Side-chain changes in a nanobody directed at a helix-turn-helix regulator

A phenylalanine, set on a helix among acidic, polar and aliphatic neighbors, is the only aromatic residue in the site examined here. The site belongs to a helix-turn-helix transcriptional regulator from Pseudoalteromonas, of which the sequence below may be a single domain. All structures and binding effects were predicted by computer, and none was measured.

Target sequence: MNINKDLLGIISTSKGAASIVKRKLDKKGINSSIAAHKIGVNPSTLSRFFNGSDLSISLAAKLSHHFGFDVETLFNLEAQKKAHAAKKLNID

Starting nanobody (VHH) sequence: QVQLQESGGGLVQAGGSLRLSCAVSGITASSVATYWYRQAPGKQRELVAIILTSGNGPYADSAKGRFTISRDNTKNTVYLQMDNLKPEDTAVYYCNAKWKGTSYWGQGTQVTVSS

Residues were numbered sequentially along each chain, without an antibody numbering scheme. Every change was made in the nanobody, and each variant was built on the running best and compared with it. The starting design could not be placed on the target with confidence.

P58T, in CDR2, ranked lower than the starting design. It replaced a rigid proline with a small polar side chain, but neither sequence had a reliable placement, so contacts could not explain the difference.

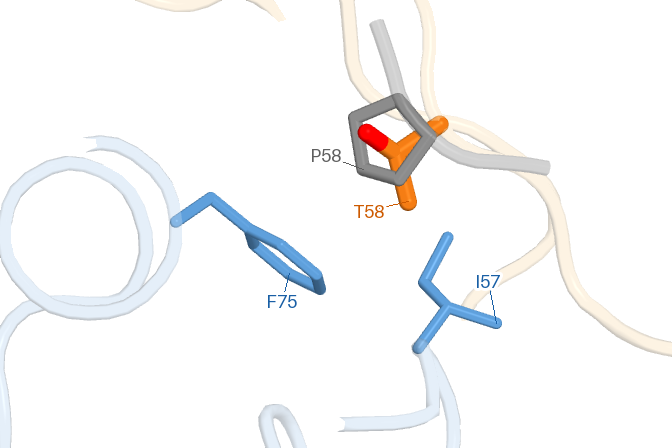
P58T near target I57 and F75, with the old side chain in gray, the new one in orange and target residues in blue. Only one of the repeated predictions is pictured each time, with dashes for its possible hydrogen bonds; only those that persist from model to model count as bonds in the text.

Y35P+I50T+Y59F also underperformed in silico. It put proline into CDR1, made CDR2 position 50 polar and removed a hydroxyl from position 59. The binding mode remained uncertain, and the three effects could not be separated.

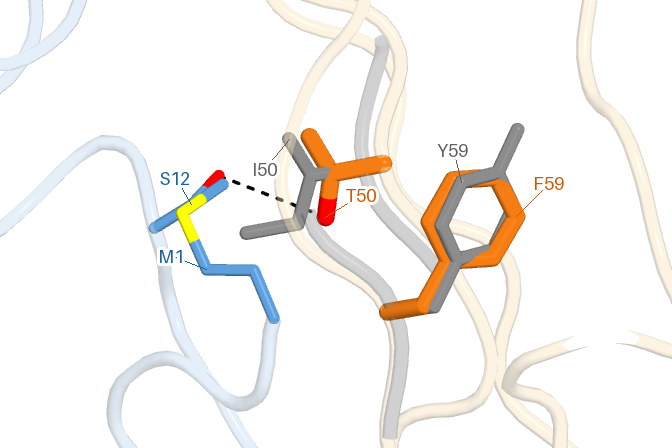
I50T and Y59F with target M1 and S12, the old binder overlaid on the new pose.

With T53N+P58I+Y59W, predicted binding was weaker. These changes brought an amide, a branched hydrocarbon and a larger aromatic ring into CDR2, without yielding a trustworthy complex to interpret.

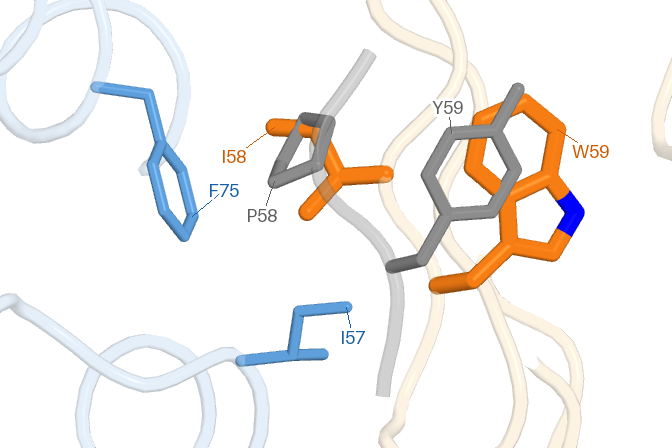
P58I and Y59W beside target I57 and F75.

Y35K+T53F+Y59G ranked below the starting design. It exchanged one tyrosine for a positive charge, reduced another to glycine and added a ring at position 53. Again there was no dependable interface from which to read a cause.

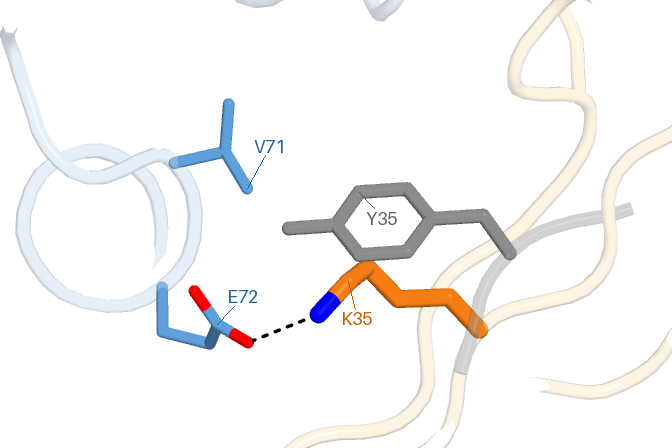
Y35K beside target V71 and E72.

K98E, a charge reversal in CDR3, gave weaker predicted binding. An added carboxylate might be unwelcome near an acidic site, but with both poses uncertain this was only conjecture. The starting design remained the running best.

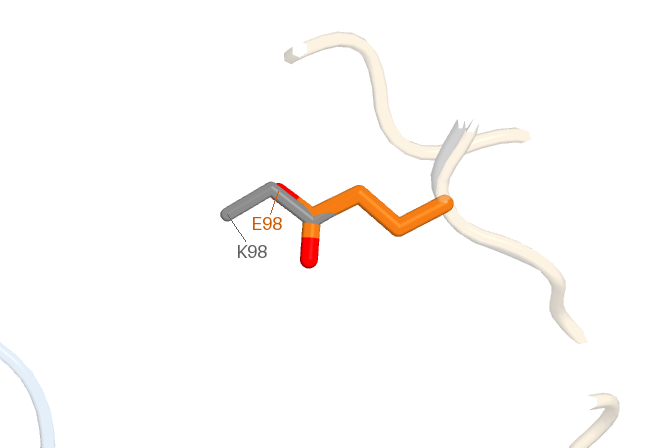
K98E, with the old binder overlaid on the new pose and no target residue close enough to draw.

A33P+T53I+K100R outperformed the starting design in silico by a wide margin. The nanobody now had a credible pose, in which P33 of CDR1 lay against target V71 and the backbone of I53 in CDR2 formed a hydrogen bond with target E72. R100, in CDR3, made no consistent contact. Proline may have stiffened its loop while offering a compact nonpolar surface to the valine, although no single change could be given the credit. All three were carried forward.

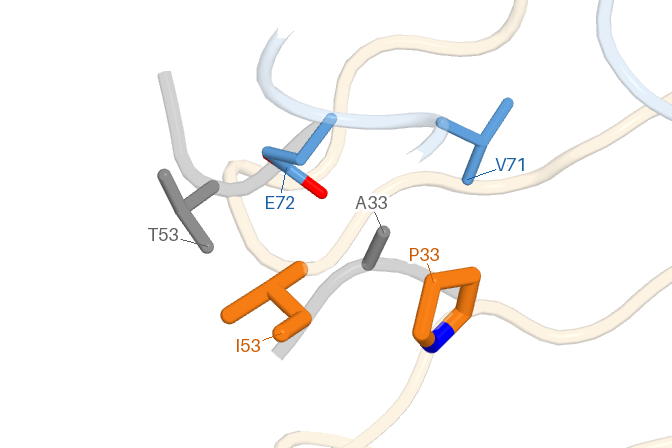
T53I and A33P beside target V71 and E72.

Y35K+L52Y+P58H ranked far lower than this new running best. Nanobody Y35 had only grazed target A61 and V71, whereas L52 had rested on target V71, E72 and F75, and P58 on F75. After the changes, the complex was no longer defined. Larger, more polar rings at positions 52 and 58 plausibly disturbed the packing around the phenylalanine, though the new lysine may also have contributed.

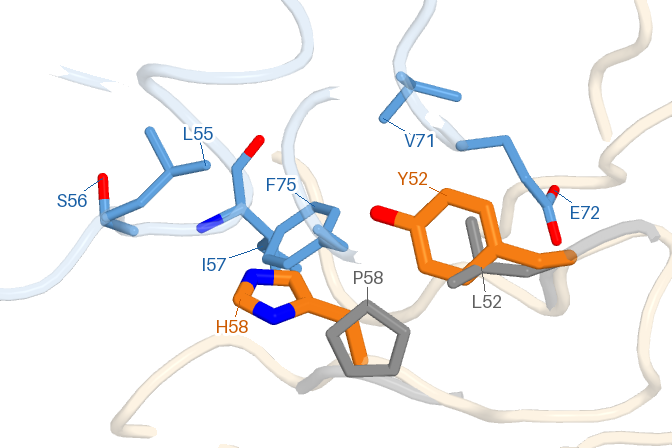
L52Y and P58H overlaid on the earlier pose, near target I57, V71, E72 and F75.

I53M alone made predicted binding much weaker, and the pose became unreliable. The isoleucine had bonded to target E72 through its backbone, which methionine shares, so that contact did not directly explain the loss. A branched, nonpolar side chain may have supported the shape of CDR2 better than a flexible one.

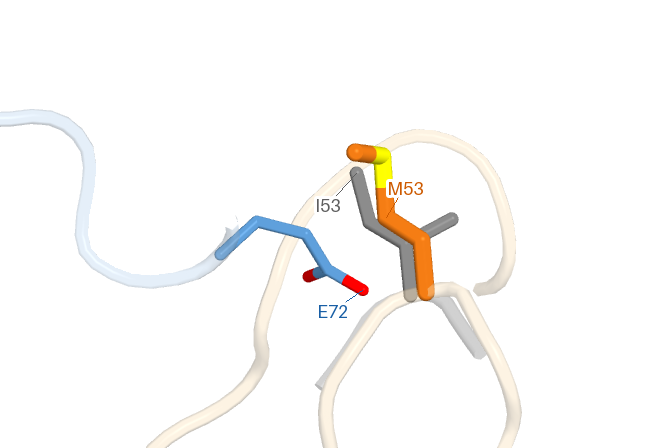
I53M beside target E72.

I50P underperformed heavily in silico. Nanobody I50 had made a hydrophobic contact with target I57, and the variant had no convincing placement. Proline has less reach than isoleucine and lacks a backbone amide hydrogen, so it could have both removed the contact and distorted the start of CDR2.

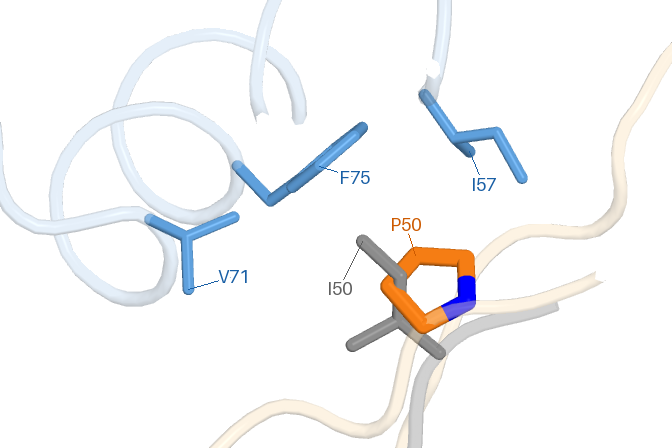
I50P overlaid on the earlier pose, near target I57, V71 and F75.

For L52R, the ranking fell sharply. The leucine had covered target V71, E72 and F75, while the arginine variant could not be positioned with certainty. A nearby glutamate was evidently not enough to favor a positive charge here, probably because the rest of this patch called for a nonpolar partner.

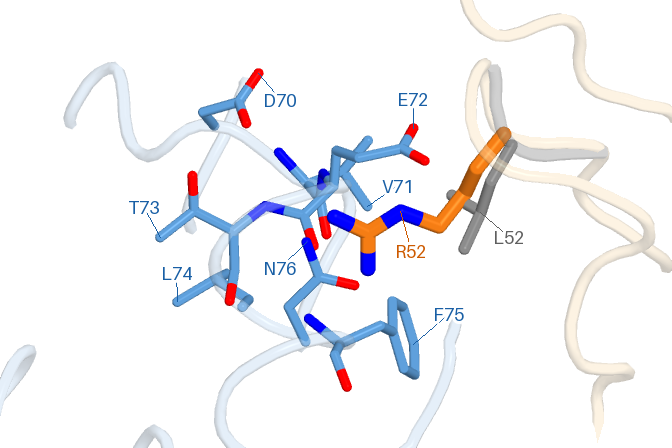
L52R overlaid on the earlier pose, near target D70, V71, E72 and F75.

Y35R+I50L+Y59F likewise ranked much lower and left the binding mode unresolved. In the running best, nanobody Y35 had brushed target A61 and V71, Y59 had brushed target I57, and I50 had sat against that same isoleucine. The changes at 50 and 59 were chemically mild, which made the arginine a suspect, but shifting the branch point at position 50 could also have spoiled the fit.

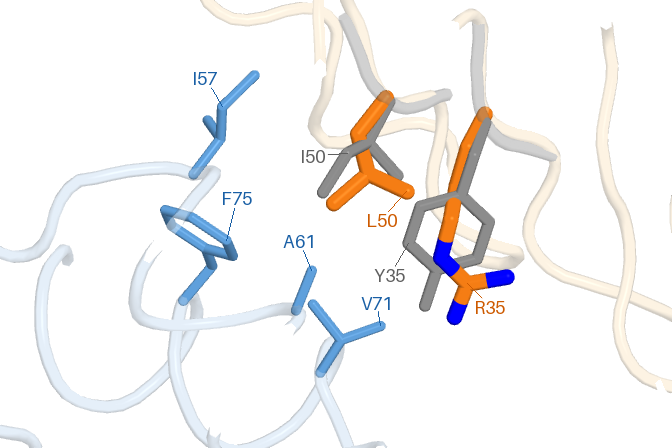
I50L and Y35R overlaid on the earlier pose, near target I57, A61, V71 and F75.

S103K, in CDR3, gave stronger predicted binding and became the running best. The serine had no lasting contact with the target, whereas the lysine formed salt bridges with target D70 and E72 and lay along E72. Its length and positive charge appeared well matched to this acidic pair. The pose also changed, so the gain may not have come from the salt bridges alone. Nanobody P33, for example, now met target N76 and A79 instead of V71.

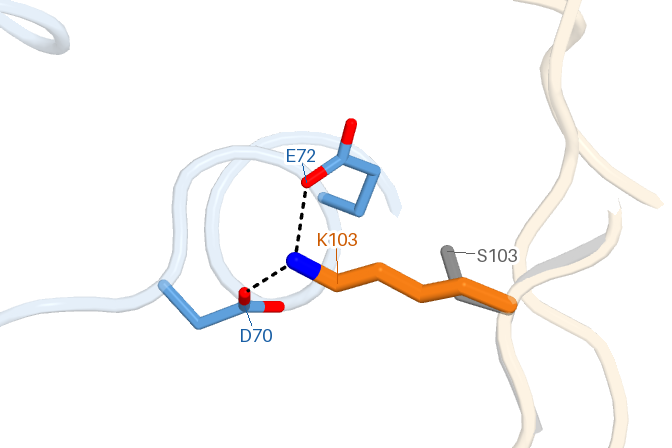
S103K with target D70 and E72, the old binder overlaid on the new pose.

P33F ranked far below the updated running best. The proline had fitted against N76 and A79 on the target helix, and with phenylalanine no reliable complex emerged. A bulky ring probably could not be accommodated so close to the helix, and any loop rigidity supplied by proline would also have been lost.

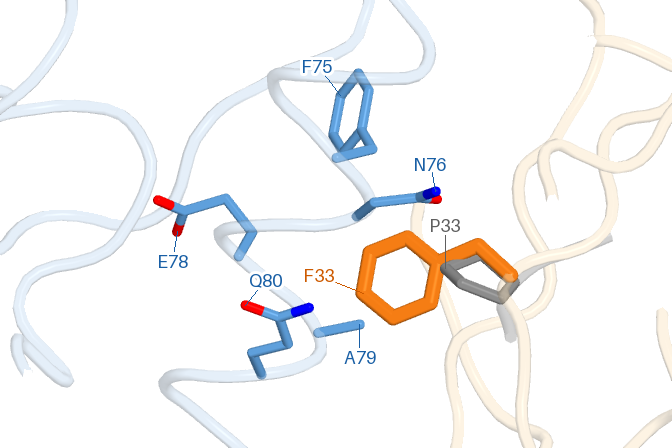
P33F overlaid on the earlier pose, near target F75, N76, A79 and Q80.

Predicted binding was also much weaker for I50M. In the current pose, nanobody I50 touched both I57 and F75 of the target, and methionine left the placement in doubt. Since both side chains are nonpolar, the result suggested that this position depended on the compact, branched shape of isoleucine as well as on hydrophobicity.

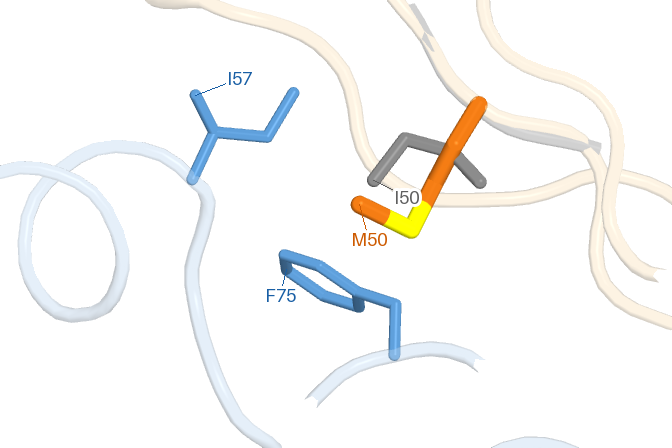
I50M overlaid on the earlier pose, near target I57 and F75.

L52M outperformed the running best in silico and was carried forward. Leucine had contacted target F75, A79 and K82. Methionine kept F75 and A79 but touched E78 in place of K82. Its slender, flexible chain may have followed the helix surface more closely while remaining nonpolar against the phenylalanine. This was consistent with the poor showing of charged arginine and of the variant containing tyrosine here, although those had been compared with a design in the earlier pose.

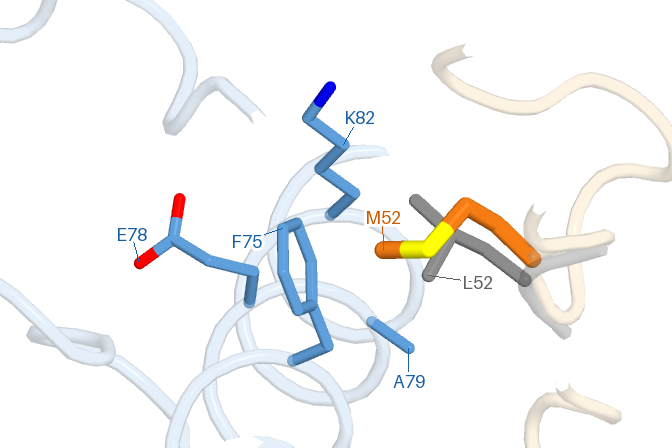
L52M beside target F75, E78, A79 and K82.

P33M+P58H+G101A ranked much lower, with no well-defined complex. Nanobody P33 had contacted target N76 and A79, and P58 had contacted target I57 and F75, while G101 in CDR3 had no persistent partner. Replacing two compact prolines with larger side chains probably disrupted close packing, in keeping with the result for P33F. An effect of alanine on the CDR3 turn could not be excluded.

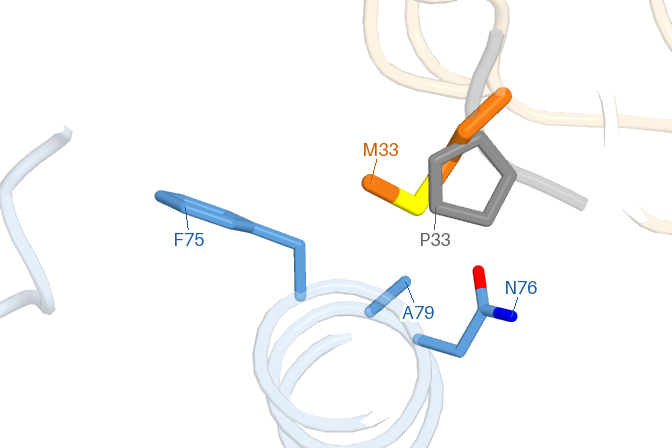
P33M beside target F75, N76 and A79.

Y35H weakened predicted binding greatly. Although peripheral in the earlier pose, nanobody Y35 now packed against target E72 and F75, and it hydrogen-bonded to the backbone of E72 and N76 and to the N76 side chain. With histidine, confidence in the pose was lost. Histidine is also aromatic and can form hydrogen bonds, but it was probably too short to reach where the tyrosine hydroxyl had been.

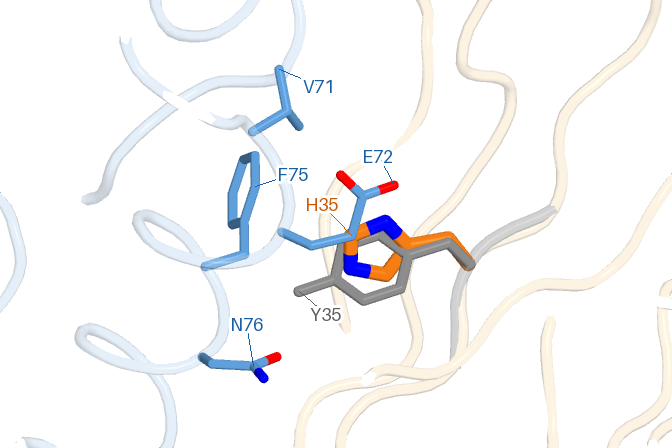
Y35H overlaid on the earlier pose, near target V71, E72, F75 and N76.

N96E, in CDR3, underperformed the running best in silico. The asparagine had lain against target E72 and formed a hydrogen bond with it. Glutamate preserved the packing but lost the bond and placed one negative charge next to another. Repulsion in place of a favorable polar contact was the likely cause, and N96 was retained.

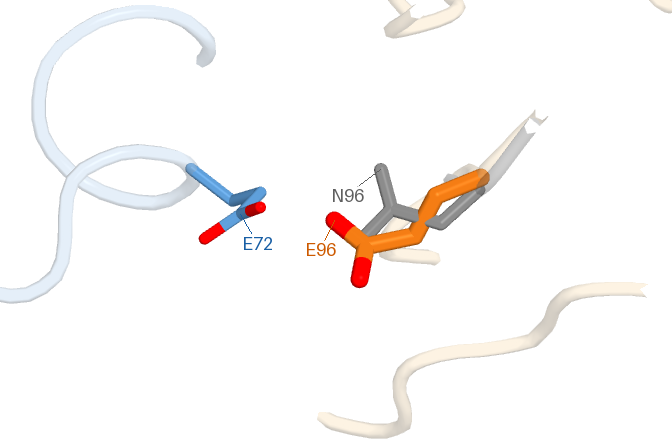
N96E beside target E72.

The best design overall was therefore A33P+L52M+T53I+K100R+S103K. It ranked far higher than the starting design, and its interface was predicted with confidence.

Final nanobody sequence: QVQLQESGGGLVQAGGSLRLSCAVSGITASSVPTYWYRQAPGKQRELVAIIMISGNGPYADSAKGRFTISRDNTKNTVYLQMDNLKPEDTAVYYCNAKWRGTKYWGQGTQVTVSS

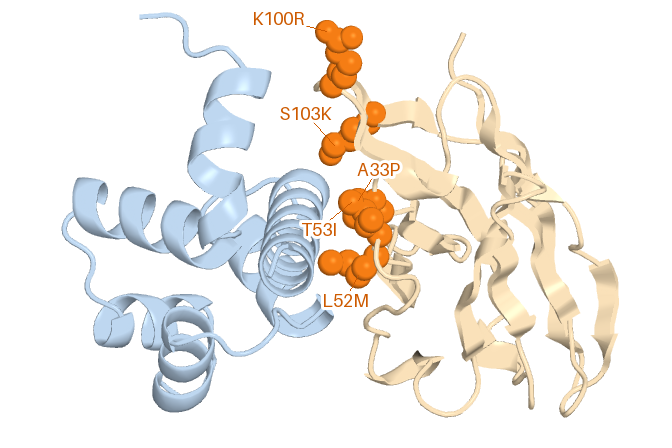
The whole final complex, with the target in pale blue, the nanobody in pale orange and the side chains that differ from the start as orange spheres.

Taken together, the predictions favored a binder that paired close nonpolar packing around target F75 with polar and positive groups around target E72. On the nonpolar side, nanobody I50 and P58 covered target I57 and F75, and framework L47 added a contact with I57. Along the target helix, nanobody M52 met F75, E78 and A79, P33 met N76 and A79, and I53 met A79. The preferred shapes were specific: proline at 33, branched isoleucine at 50 and 53, and flexible methionine at 52. P58 was never improved upon, but in a defined pose it was only replaced alongside other changes.

On the polar side, nanobody Y35 linked the two regions, with its ring against target F75 and hydrogen bonds to E72 and N76. Nanobody N96 and framework Y37 supplied neutral hydrogen-bonding partners for target E72, and K103 paired with both D70 and E72. Nanobody K98 formed a salt bridge with target D70, packed against E72, and hydrogen-bonded to T73 and, through its backbone, to N76. R100 was carried along without evidence of a benefit of its own.

The predictions disfavored a carboxylate beside target E72, arginine at nanobody position 52, bulk at 33, a shorter ring at 35, proline at 50, and methionine in place of either isoleucine. Positive charge was favored where it could reach the target's acidic pair, with the neighboring hydrophobic patch left to closely fitting, uncharged side chains.